# Mutational analysis of a minibinder against a Massilia 2OG-Fe(II) oxygenase

The target was a 2OG-Fe(II) oxygenase from Massilia.

Target sequence: MFNPRPQMRYVAIPGHAPCVVVDDFLRDPHALVAQAVAAQAQFAVDPANYYPGPELDLGRDTSLRLDEFFIQHVRRALGAQRTVSVAARLALATLQPAELHPLQRLCHRDCAELAPGVGAAAAVVYLFDDARLGGTGFYRPTQGPEHTARVLRDAHAGRVSPGHADGYLSASNADFELLCAIPARFNRAIFYDGEIFHAAQIAAPALLHPDPARGRLTMNGFFRFRKRSA

Starting binder sequence: MMTMEEVVELFKKMKKELEEYRNGDPSDDEVDEFESNRDKLYYSVREVIETQPLNDEEDEDLDEIDDFLEEGYNFIMDYRERQ

All structures and effects described here were computed, and none was confirmed by experiment.

## 1. Y43->R

Y43->R, compared with the starting binder, was predicted to enhance affinity for the target. On binder helix 2, the tyrosine had rested against target L64. The arginine instead formed a salt bridge with target D61, which apparently outweighed both the lost packing and its proximity to the like-charged target R60 and R65. This mutant became the template, the design on which further mutations were made.

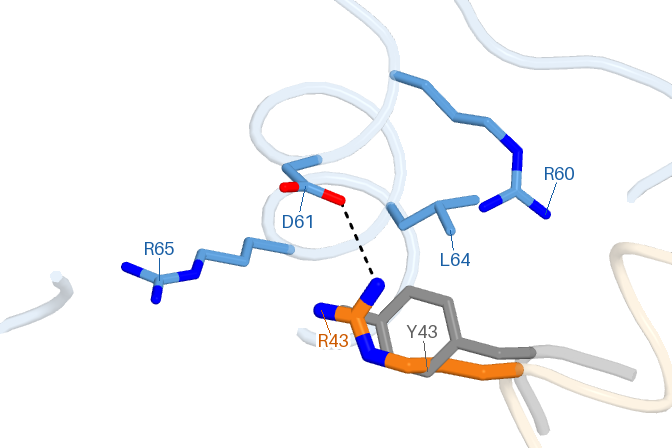
Y43->R with target R60, D61, L64 and R65, showing the old side chain in gray, the new one in orange and target residues in blue. These views use one predicted model apiece and draw its polar contacts as dashes; the text counts only contacts that most of the models share.

## 2. E70->W

In the computational screen, E70->W was predicted to weaken binding. The glutamate, on binder helix 3, had formed salt bridges with target R75 and R76. Tryptophan lay against target Q72 instead, probably a poor exchange for pairing with these arginines. The template was unchanged.

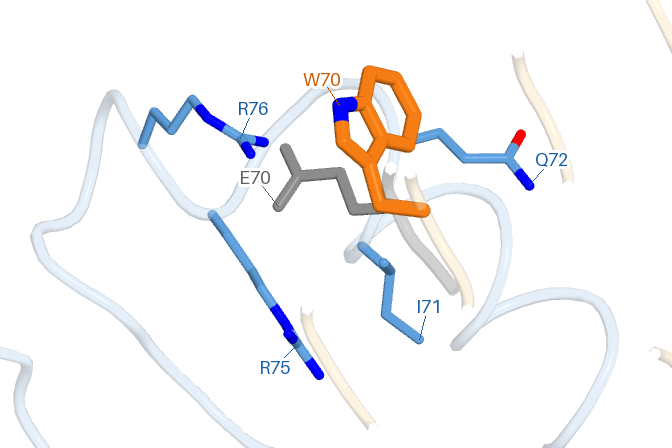
E70->W with target I71, Q72, R75 and R76.

## 3. D67->R

After D67->R, the binder was expected to bind about as before. The helix 3 aspartate had only grazed target R75 and Q81, and the arginine made no lasting target contact, while binder D59 gained a salt bridge with target R226. Position 67 seemed to contribute little in this template, and the mutation was not kept.

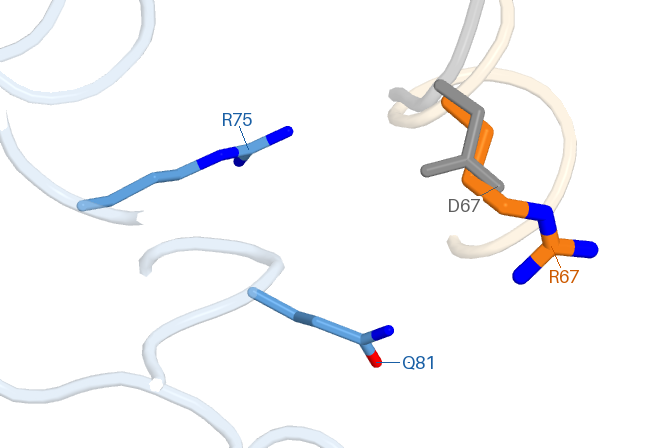
D67->R with target R75 and Q81.

## 4. E47->V

In the E47->V mutant, predicted recognition of the target was poorer. Both side chains at this helix 2 position made only marginal contact with target R60, and binder R43 no longer sat close to that arginine. These contacts did not explain the decline, although the glutamate may have offered longer-range charge attraction. E47 was retained.

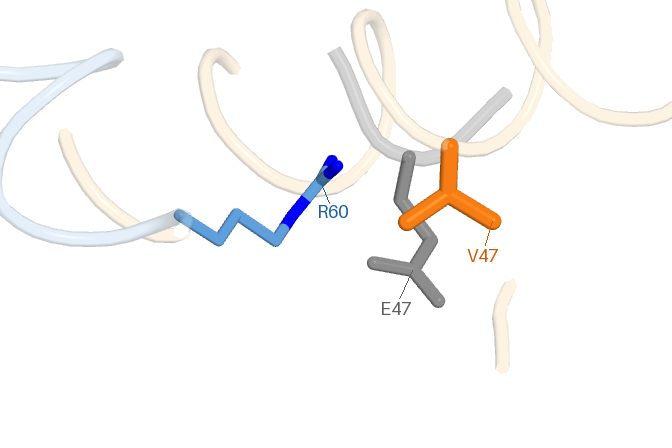
E47->V with target R60.

## 5. E50->W

E50->W, compared with the template, was predicted to reduce affinity sharply. The helix 2 glutamate had formed a salt bridge with target R60, whereas tryptophan spread across target R60, S63, L64, S85 and V86. Binder R46 lost its packing and backbone hydrogen bond with target T83 and paired with target D67 instead.

The broader contact evidently did not repay the lost charge pair, and the bulky ring may also have disturbed R46. The mutation was discarded.

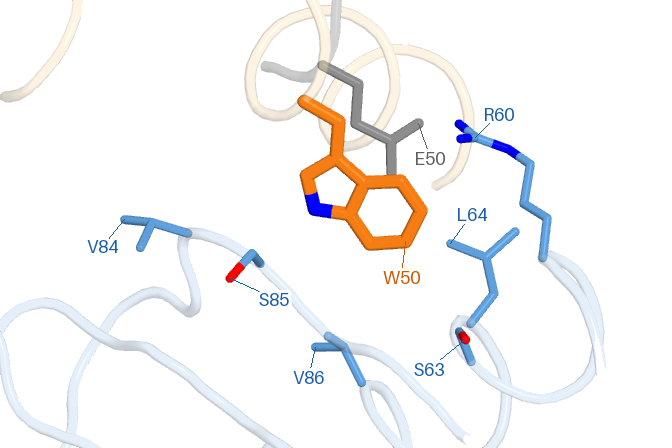
E50->W with target R60, S63, L64, V84, S85 and V86.

## 6. D63->E

The screen predicted that D63->E would greatly weaken binding. On binder helix 3, the aspartate had formed salt bridges with target R82 and R226. The mutant could not be placed reliably on the target, so its contacts were unknown. Because glutamate keeps the charge and adds only a methylene group, the result suggested a strict requirement for side-chain length. D63 was retained.

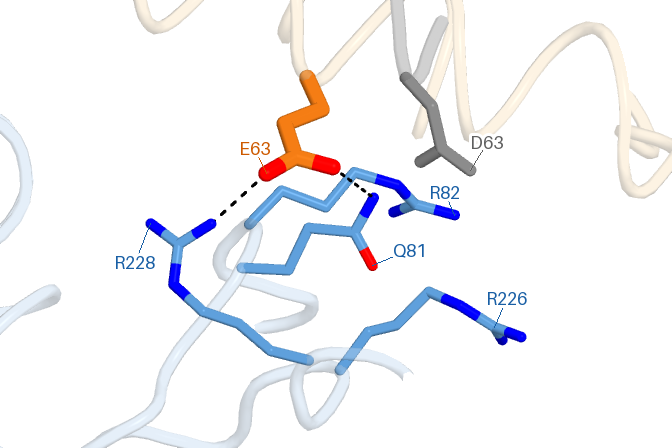
D63->E with target Q81, R82, R226 and R228.

## 7. E70->A

After E70->A, the binder was predicted to bind more loosely. Alanine gave up the salt bridges with target R75 and R76 and only brushed target I71 and Q72. A small and a large neutral residue had now both fared worse here, pointing to the missing negative charge as the shared cause. The template kept E70.

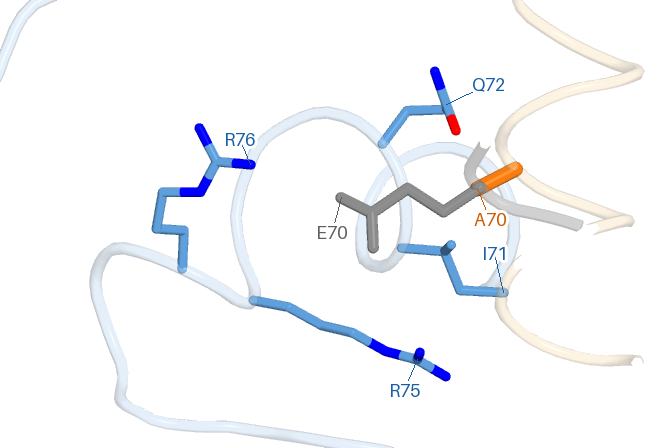
E70->A with target I71, Q72, R75 and R76.

## 8. D59->L

In the D59->L mutant, modelled recognition of the target was poorer. The helix 3 aspartate had formed a salt bridge with target R82, which leucine scarcely contacted. A hydrocarbon side chain cannot pair with a guanidinium group, and this probably accounted for the loss. The mutation was not adopted.

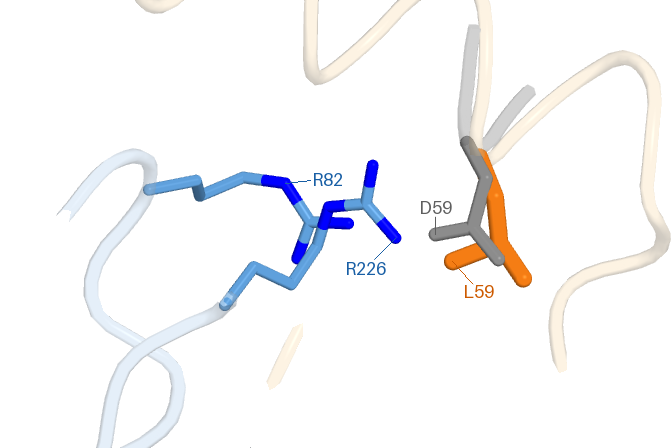
D59->L with target R82 and R226.

## 9. Y73->H

Y73->H was predicted to enhance affinity relative to the template. The tyrosine, on binder helix 3, had leaned against target Q72 and hydrogen-bonded to the target's own H73. The new histidine kept the packing and made its hydrogen bond to Q72 instead. The smaller, polar ring may have been a better match for the glutamine. This mutant became the template, carrying R43 and H73.

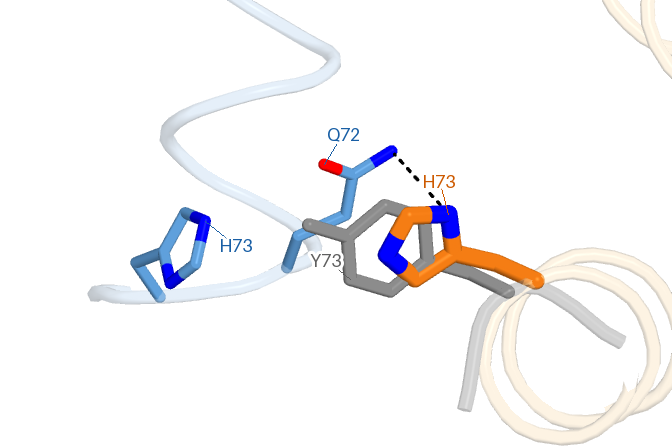
Binder Y73->H with target Q72 and H73.

## 10. D66->T

In the screen, D66->T was predicted to strengthen binding substantially. The helix 3 aspartate had formed a salt bridge with target R75 and lain against target R82, whereas threonine nestled against target I71. Binder D59 gained a salt bridge with target R226, and binder D63 gained packing and a backbone hydrogen bond with target Q81. Binder H73 lost its hydrogen bond to target Q72.

The threonine methyl group probably suited the nonpolar I71 and may have let the helix settle more favorably, more than offsetting the lost charge pair. The mutation joined R43 and H73 in the template.

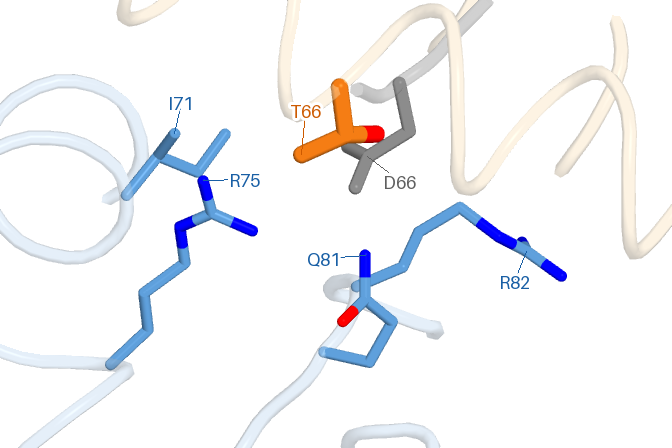
D66->T with target I71, R75, Q81 and R82.

## 11. E81->D

After E81->D, the binder was expected to bind much as before. The glutamate, near the end of binder helix 3, had no persistent target contact, while the aspartate formed a salt bridge with target R5. This peripheral pair may have been too exposed to solvent to add much. The template was unchanged.

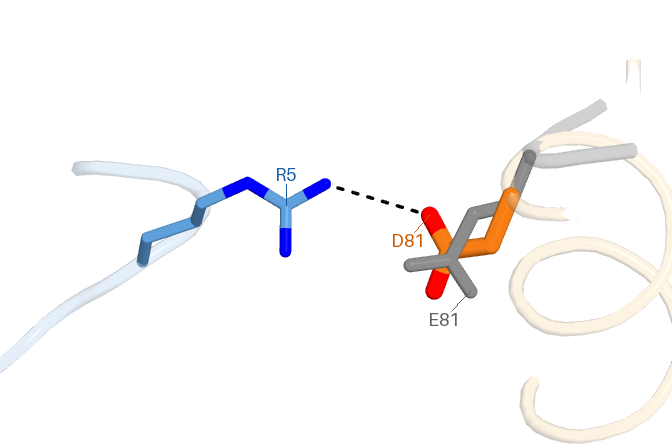
E81->D with target R5.

## 12. T66->G

In the T66->G mutant, predicted recognition of the target was poorer. Glycine lost the packing against target I71 and made only faint contact with target R75. The hydrogen bonds from the binder's D63 backbone and D67 to target Q81 also disappeared. This supported a role for the threonine side chain itself, although glycine may also have loosened the helix. T66 was retained.

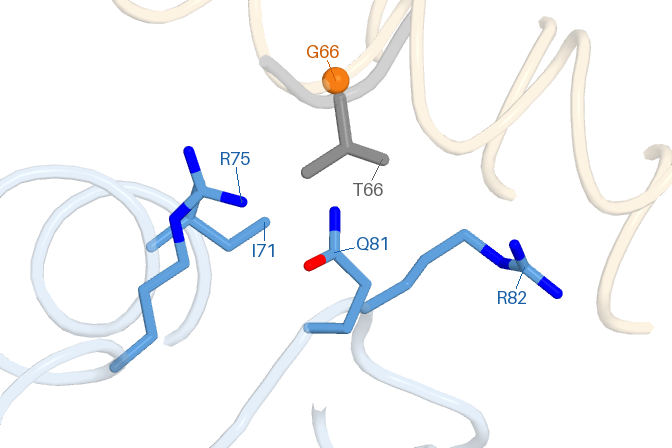
T66->G with target I71, R75, Q81 and R82.

## 13. M77->V

M77->V, compared with the template, was predicted to leave affinity about the same. The helix 3 methionine had no stable contact with the target, and valine only skimmed target R5. The position appeared to lie outside the working interface, and the mutation was not carried forward.

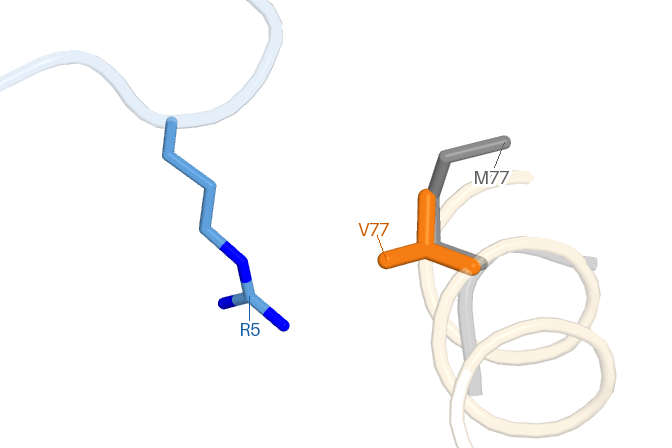
M77->V with target R5.

## 14. E50->V

The screen predicted that E50->V would weaken binding. Valine lost the salt bridge with target R60 and made no consistent contact in its place, and the salt bridge between binder R38 and target E68 was also lost. Together with the tryptophan mutant, this suggested that position 50 needed its negative charge. The template kept E50.

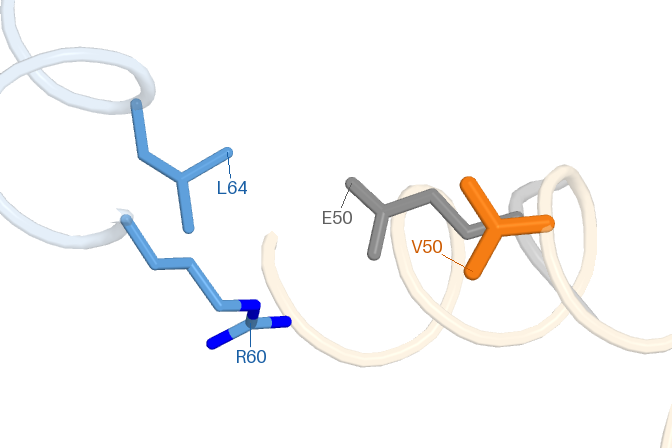
E50->V with target R60 and L64.

## 15. D67->Y

After D67->Y, the binder was predicted to bind far more loosely. In this template, binder D67 formed a salt bridge with target R75 and a hydrogen bond with target Q81. Tyrosine replaced these with packing against target R75, R76 and Q81. The binder also lost the D63 backbone hydrogen bond to Q81 and the contact between T66 and target I71.

The ring may have dislodged the arrangement gained with T66. Arginine had been tolerated at position 67, but in an earlier template where the aspartate was hardly engaged. The mutation was discarded.

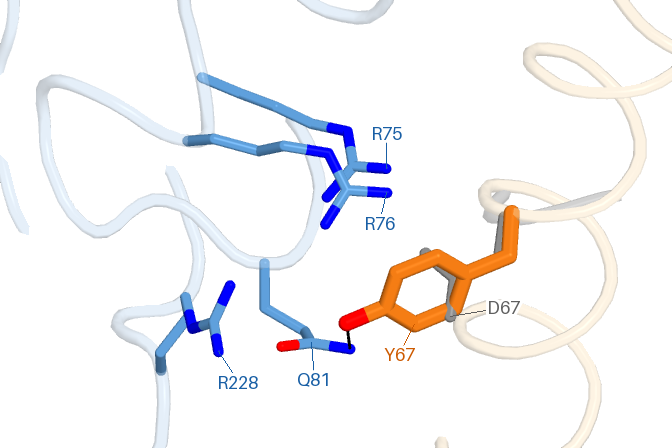
D67->Y with target R75, R76, Q81 and R228.

## Final design and target preferences

The best design carried Y43->R + D66->T + Y73->H. It had a confidently modelled interface and was predicted to bind far better than the starting binder.

Final binder sequence: MMTMEEVVELFKKMKKELEEYRNGDPSDDEVDEFESNRDKLYRSVREVIETQPLNDEEDEDLDEITDFLEEGHNFIMDYRERQ

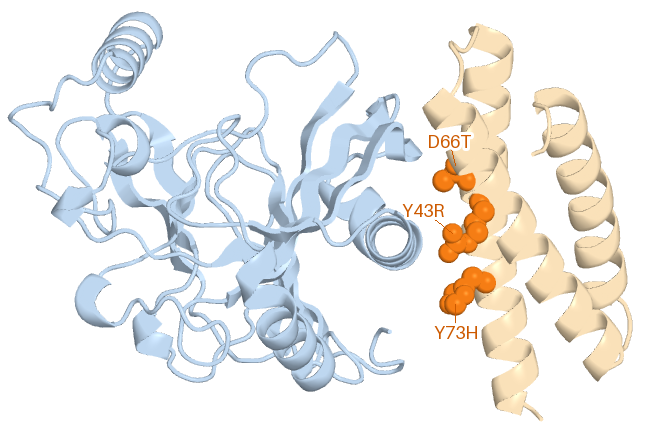
The final complex, with the target in pale blue, the binder in pale orange and the side chains that differ from the start as orange spheres.

The predictions favored acidic binder residues facing the target's arginines: E50 against R60, D59 and D63 against R82 and R226, D67 against R75, and E70 against R75 and R76. Position 63 specifically preferred aspartate over glutamate. Elsewhere, they favored arginine at 43 to pair with target D61, histidine at 73 beside target Q72, and the small, partly nonpolar threonine at 66 against target I71, even at the cost of a salt bridge.

Binder R38 paired with target E68, Y42 and R46 covered target L64, and I49 and L62 lay against target R82, but these positions were not varied. Mutations at the peripheral positions 77 and 81 made little predicted difference.

The predictions argued against hydrophobic replacements for the acids at 47, 50, 59 and 70, against glycine at 66, and especially against lengthening D63 or placing bulky aromatic rings at 50 or 67.